Biochemist: What surface does this 84-residue minibinder cover on its target, a lysozyme inhibitor LprI family protein from Methylobacterium?

The target is: MDDAEVGLAKAQDARQAKLDPNGRRNLDPAQKAWRRFRDLECQLETGYDAEHPDRNGSIMPMLIEECETAMTERRTRDLTDQLACPGGDMSCER

The starting binder is: MSDEEAEYLRRRLRNIGRRAIELGADEDDIELFRRFQLRVVDSAGAEAGGDPEQTERIARELRRLVAEVIADVSAHHRARLAAQ

The two are predicted to dock like this:
């Protein structure tokens, strides 16, 4: 998890360096909103149950960590893919 | 679904299985684990672009992999009980 967060921070810094001033202002709020989404989505995807904690099982912390790591690595690739298309041309092939 | 996306998911599903074994997953954990792994496959298929027939074929292969991983986790659980 910590390694995935470091990788995301590096990708975010690299993306920010390529943005114009307006894009730089928009990136940080977008990333904060994405992080909140990631955490809530992983509770949904794992079936985390705050109302019945006995149902979560002993591996629930591992499942949440794996979900958050996977989403963070995916976000890192998304930000890195934008670097491969300088100037914001969204017609770049994947 | 691209071949690269499929390979990433295979590695993720196997890695989660290895970690479940290391944590000593029991019967209740294994049921939670099965549900989670199938949701990972279903979400990836629903979000995939490209050829729907290829995506469905890959999803079937991933579901077979989930069954294999579950069997492996279950076998390790039974082996742990027998060693106690």
């Amino acid at each position: 998890m910590d390694d995935a967060e470091v990788g995301l921070a590096k990708a975010q810094d690299a993306r920010q360096a390529k943005l114009d001033p307006n894009g730089r202002r928009n990136l940080d709020p977008a990333q904060k909103a994405w992080r909140r989404f990631r955490d809530l989505e992983c509770q949904l995807e794992t079936g985390y149950d705050a109302e019945h904690p006995d149902r979560n099982g002993s591996i629930m912390p591992m499942l949440i960590e794996e979900c958050e790591t996977a989403m963070t690595e995916r976000r890192t690739r998304d930000l890195t893919d934008q670097l491969a298309c300088p100037g914001g041309d969204m017609s770049c092939e994947r | 679904m691209s071949d690269e996306e499929a390979e990433y998911l295979r590695r993720r599903l196997r890695n989660i299985g290895r970690r479940a074994i290391e944590l000593g997953a029991d019967e209740d954990d294994i049921e939670l684990f099965r549900r989670f792994q199938l949701r990972v496959v279903d979400s990836a298929g629903a979000e995939a672009g490209g050829d729907p027939e290829q995506t469905e074929r890959i999803a079937r292969e991933l579901r077979r992999l989930v069954a294999e991983v579950i069997a492996d986790v279950s076998a390790h659980h039974r082996a742990r009980l027998a060693a106690q």

Structural biologist: Two binder helices lie across a mostly helical surface, where the target's Ile59, Met60, Met62 and Leu63 form a hydrophobic patch bordered by glutamates and a short loop. All the complexes are computer models, so structures and binding outcomes alike are predicted, not measured. Each mutant is compared with the template, the best design so far.

Biochemist: What does R19Y/R39I do?

Structural biologist: It is expected to reduce affinity. The binder's Arg19 forms salt bridges with target Glu65 and Glu66, while its Arg39 hydrogen-bonds to the target backbone at Leu44 and Glu45. The mutant cannot be placed reliably, so its contacts are unknown.

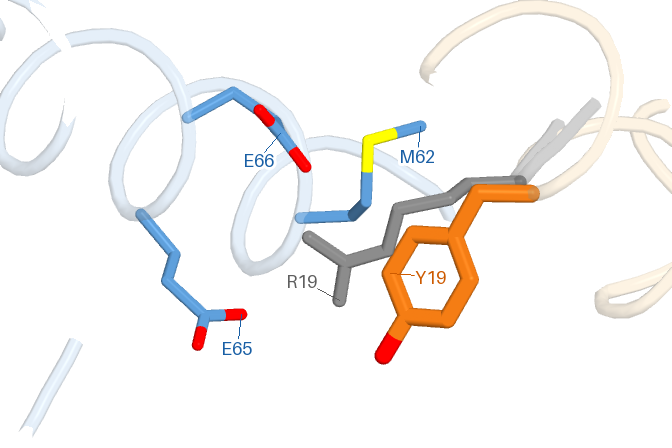
R19Y overlaid on the template's pose near target Met62, Glu65 and Glu66, with the old side chain gray, the new one orange and target residues blue. Only one of the repeated predictions is pictured each time, with dashes for its possible hydrogen bonds; a bond that most other predictions lack is treated as absent in the text.

Biochemist: And F36Y, on the second helix?

Structural biologist: That should greatly enhance predicted affinity, and it becomes the template. The ring still rests against target Glu45, Thr46, Leu63 and Cys67, and now hydrogen-bonds to Glu66, which loses its salt bridge to binder Arg19. The hydroxyl probably helps by adding a polar link without sacrificing packing.

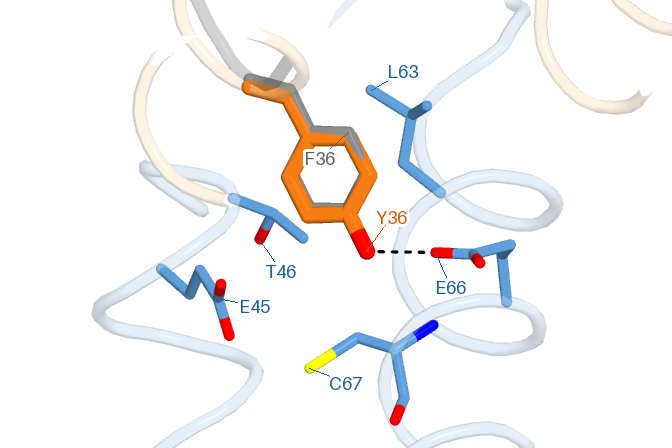
F36Y among target Glu45, Thr46, Leu63, Glu66 and Cys67.

Biochemist: How does R19Y/L23W fare?

Structural biologist: A large reduction in affinity is expected. In the template, these first-helix residues cover target Met62, with binder Leu23 also reaching target Ile59. Two bulky rings may fit poorly there, but no dependable pose is available to confirm that.

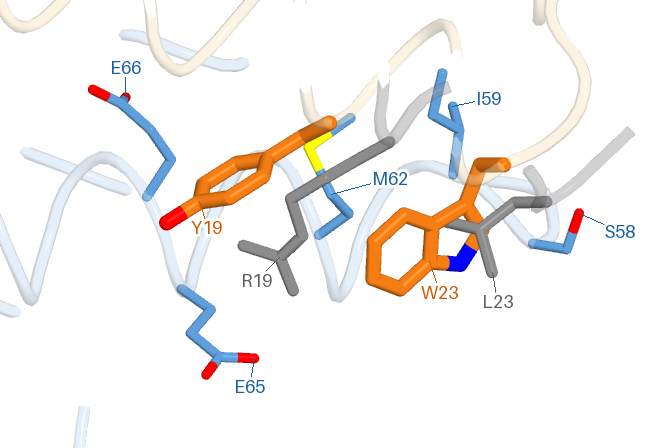
R19Y/L23W beside target Ile59, Met62 and Glu65.

Biochemist: What about S43K/G45A?

Structural biologist: The pair is expected to enhance affinity, and both substitutions carry forward. Binder Ser43 only grazes target Glu45, whereas the longer, positive lysine forms a salt bridge with target Glu41. Binder position 45 makes no lasting contact either way, though alanine may steady the second helix.

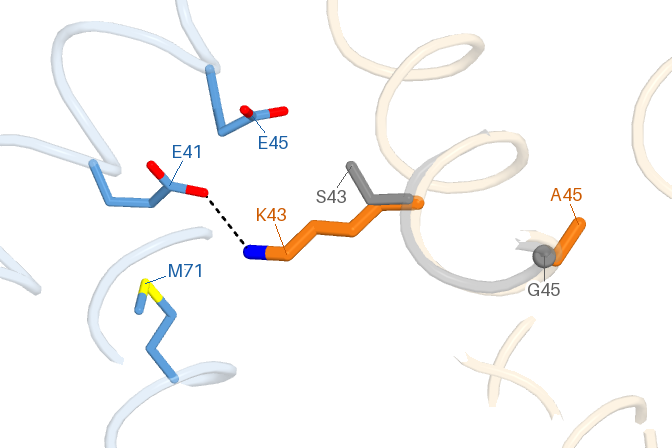
S43K/G45A with target Glu41, Glu45 and Met71.

Biochemist: What happens with A20L, on the first helix?

Structural biologist: Predicted affinity falls sharply. Alanine hardly reaches target Met62, while leucine presses against both it and Ile59. However, binder Leu23 loses contact with target Ile59, and binder Asp29 with target Gly57, suggesting that the added bulk displaces its neighbors.

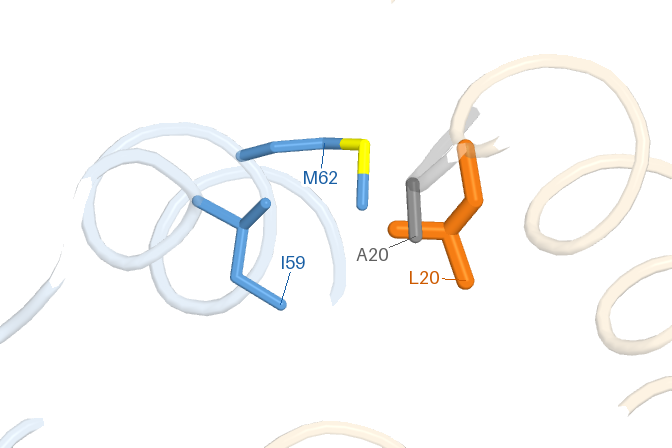
A20L beside target Ile59 and Met62.

Biochemist: And L23A/R39W?

Structural biologist: Affinity is expected to stay about level, so the template stands. Binder Ala23 keeps target Ile59, gives up Met62 and makes a backbone hydrogen bond to Ser58. Binder Trp39 trades a salt bridge with target Glu45 for packing against Glu41, Glu45 and Cys67. The binder's Lys43 also loses its salt bridge, so gains and losses may cancel.

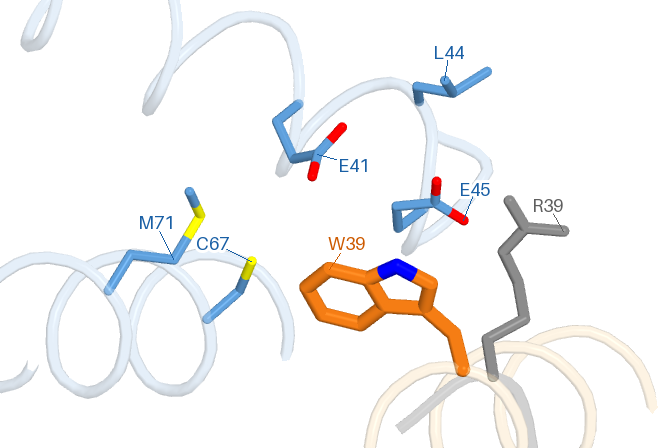
R39W near target Glu41, Glu45 and Cys67.

Biochemist: Where does I16V/E47I land?

Structural biologist: It is expected to reduce affinity substantially. The binder's smaller Val16 retains target Glu66 but loses Met62, and its Ile47 cannot replace glutamate's salt bridge to target Arg74. The pose shifts too, and binder Tyr36 loses its hydrogen bond to target Glu66. Either substitution could be responsible.

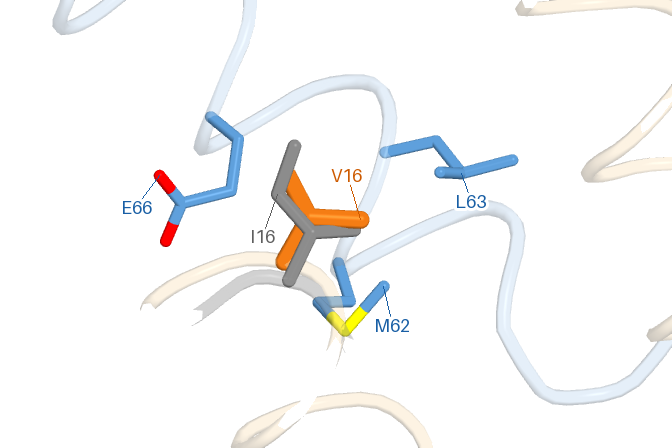
I16V with target Met62, Leu63 and Glu66.

Biochemist: What does K43A do alone?

Structural biologist: Expected affinity drops steeply. Alanine loses the salt bridge to target Glu41 and makes no stable contact instead. This isolates the lysine's value. Its bridge is lost harmlessly in L23A/R39W, but there tryptophan may compensate by covering the same glutamate.

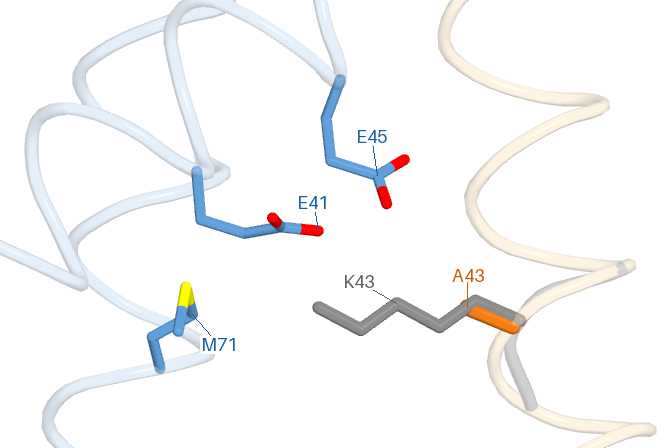
K43A near target Glu41, Glu45 and Met71.

Biochemist: And L32Q, earlier in that helix?

Structural biologist: The prediction is greatly reduced affinity. The template's Leu32 nestles against target Asn56 and Met60. The mutant has no trustworthy pose, but a polar amide plausibly suits this hydrophobic patch poorly.

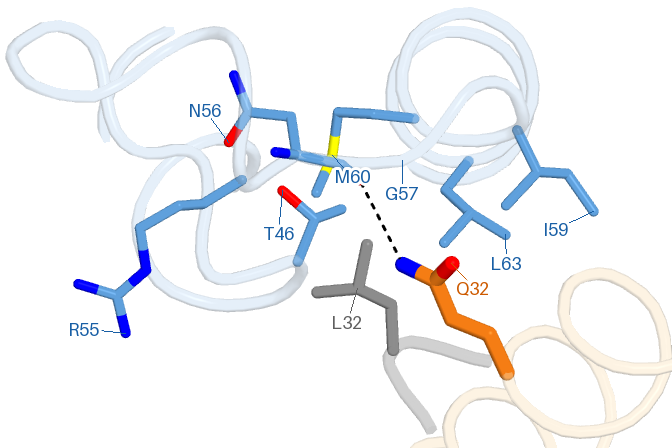
L32Q among target Asn56, Ile59, Met60 and Leu63.

Biochemist: How about R19L/K43Y?

Structural biologist: It is expected to reduce affinity markedly. The substitutions remove the positive charges that pair with target Glu65 and Glu41. The mutant's placement is uncertain, though the result agrees with K43A.

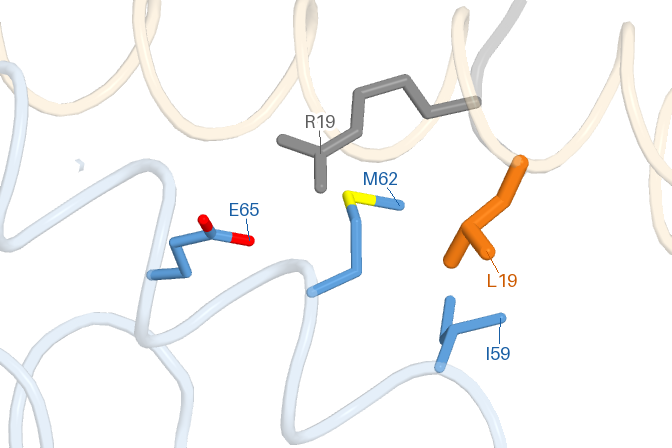
R19L overlaid on the template's pose, with target Ile59, Met62 and Glu65.

Biochemist: What follows from D29L?

Structural biologist: A large loss of affinity is predicted. Binder Asp29, early in the second helix, hydrogen-bonds to target Ser58 and to the backbone of Ser58 and Ile59. Leucine's side chain cannot make those bonds, and no convincing pose emerges.

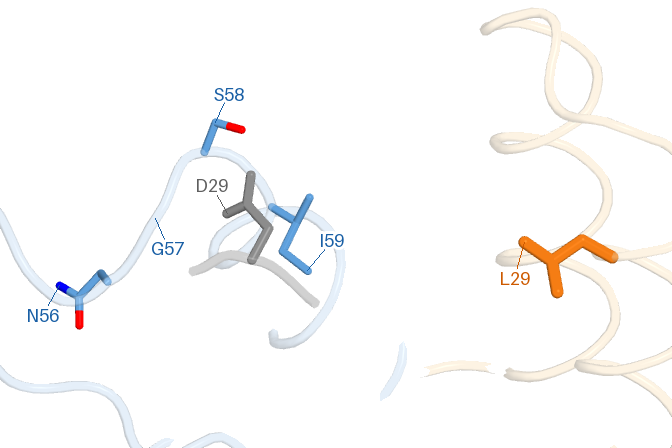
D29L overlaid on the template's pose beside target Gly57, Ser58 and Ile59.

Biochemist: And D29P?

Structural biologist: This too is expected to reduce affinity greatly, again with an unresolved pose. Leucine and proline differ in shape but both lack the carboxylate, which points to the lost hydrogen bonds as the shared cause.

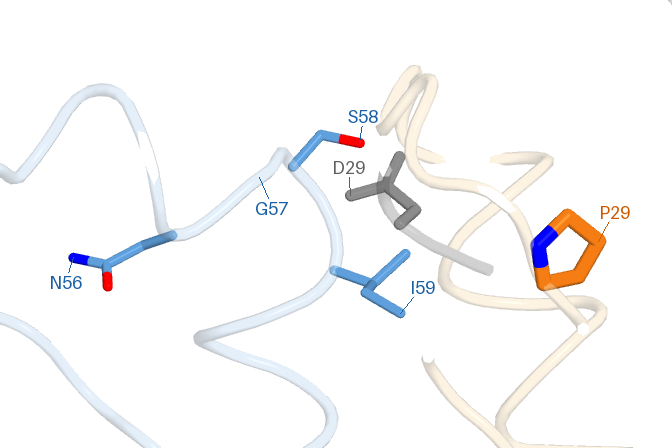
D29P overlaid on the template's pose beside target Gly57, Ser58 and Ile59.

Biochemist: What comes of I16L/F33L?

Structural biologist: Enhanced affinity is expected, making this the new template. Binder Leu16 touches target Met62 and Glu66, as isoleucine does. Binder Phe33 rests on target Ile59, whereas its replacement only brushes Ile59 and Leu63. The binder's Arg12 also shifts its packing from target Glu66 to Ala70. These contacts do not readily explain the gain.

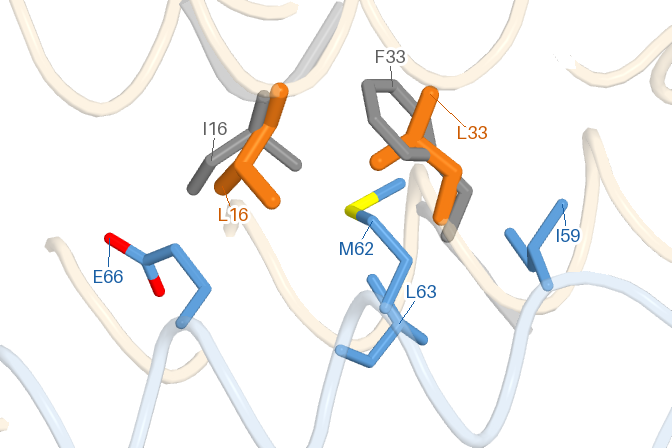
I16L/F33L with target Ile59, Met62, Leu63 and Glu66.

Biochemist: How does L16F/E47Q compare?

Structural biologist: Its predicted affinity is much lower. Binder Phe16 keeps target Glu66 but loses Met62, and binder Gln47 offers target Arg74 a hydrogen bond in place of a salt bridge. Poorer fit and lost charge could both contribute.

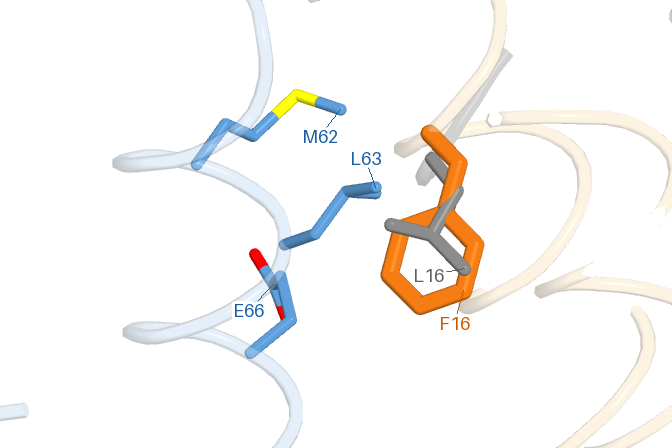
L16F near target Met62, Leu63 and Glu66.

Biochemist: And R19W/E47L?

Structural biologist: Together they are expected to reduce affinity severely. Binder Trp19 lies against target Met62 and Glu65 without arginine's salt bridge, and binder Leu47 loses hold of target Arg74. Their separate costs are unknown.

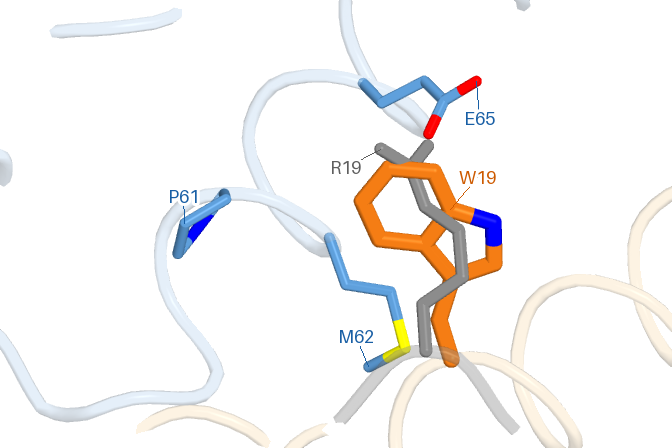
R19W with target Pro61, Met62 and Glu65, the template overlaid on the mutant's pose.

Biochemist: What about R19L/L38E?

Structural biologist: Little change in affinity is expected, and the template is kept. Binder Leu19 still covers target Met62 but loses the bridge to Glu65, while binder position 38 has no persistent contact before or after. That bridge therefore looks dispensable here, which casts suspicion on K43Y in R19L/K43Y.

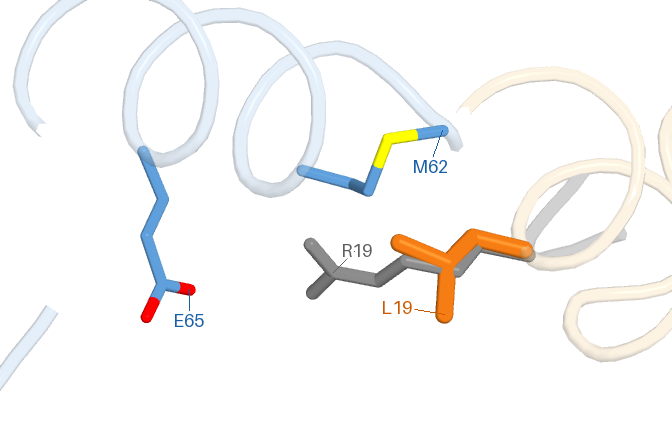
R19L beside target Met62 and Glu65.

Biochemist: Which design comes out best overall?

Structural biologist: The one carrying I16L/F33L/F36Y/S43K/G45A. Its interface is modeled with confidence, and its expected affinity is far above the starting binder's.

Its sequence is: MSDEEAEYLRRRLRNLGRRAIELGADEDDIELLRRYQLRVVDKAAAEAGGDPEQTERIARELRRLVAEVIADVSAHHRARLAAQ

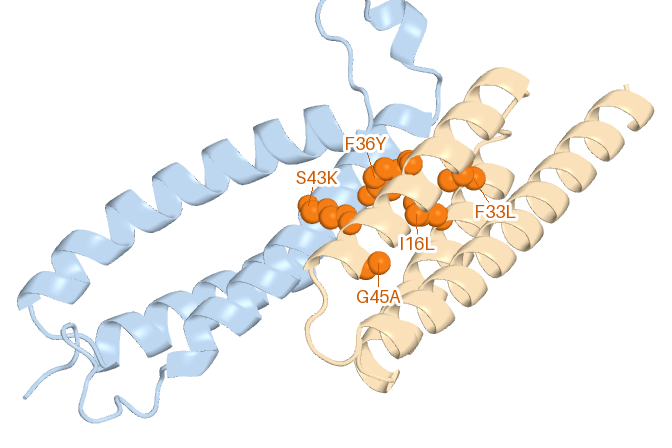
The final complex, with the target pale blue, the binder pale orange and the side chains of I16L/F33L/F36Y/S43K/G45A as orange spheres.

Biochemist: So what does this target want from a binder?

Structural biologist: The predictions favor a hydrophobic center with polar anchors around it. Binder leucines at 16, 23 and 32 cover the target's Ile59, Met60, Met62 and Leu63, and binder Tyr36 combines ring packing with a hydrogen bond to target Glu66. At one end, binder Asp29 grips the target around Ser58. At the other, binder Lys43 and Glu47 complement target Glu41 and Arg74.

Binder positions 19, 23 and 39 allow some latitude, accepting leucine, alanine and tryptophan respectively in the combinations seen. The predictions argue against leucine's bulk at binder position 20, a polar amide at 32, and removing Asp29 or Lys43. They also disfavor aromatic rings at 19, valine or phenylalanine at 16, and an uncharged residue at 47, although that evidence comes only from paired substitutions.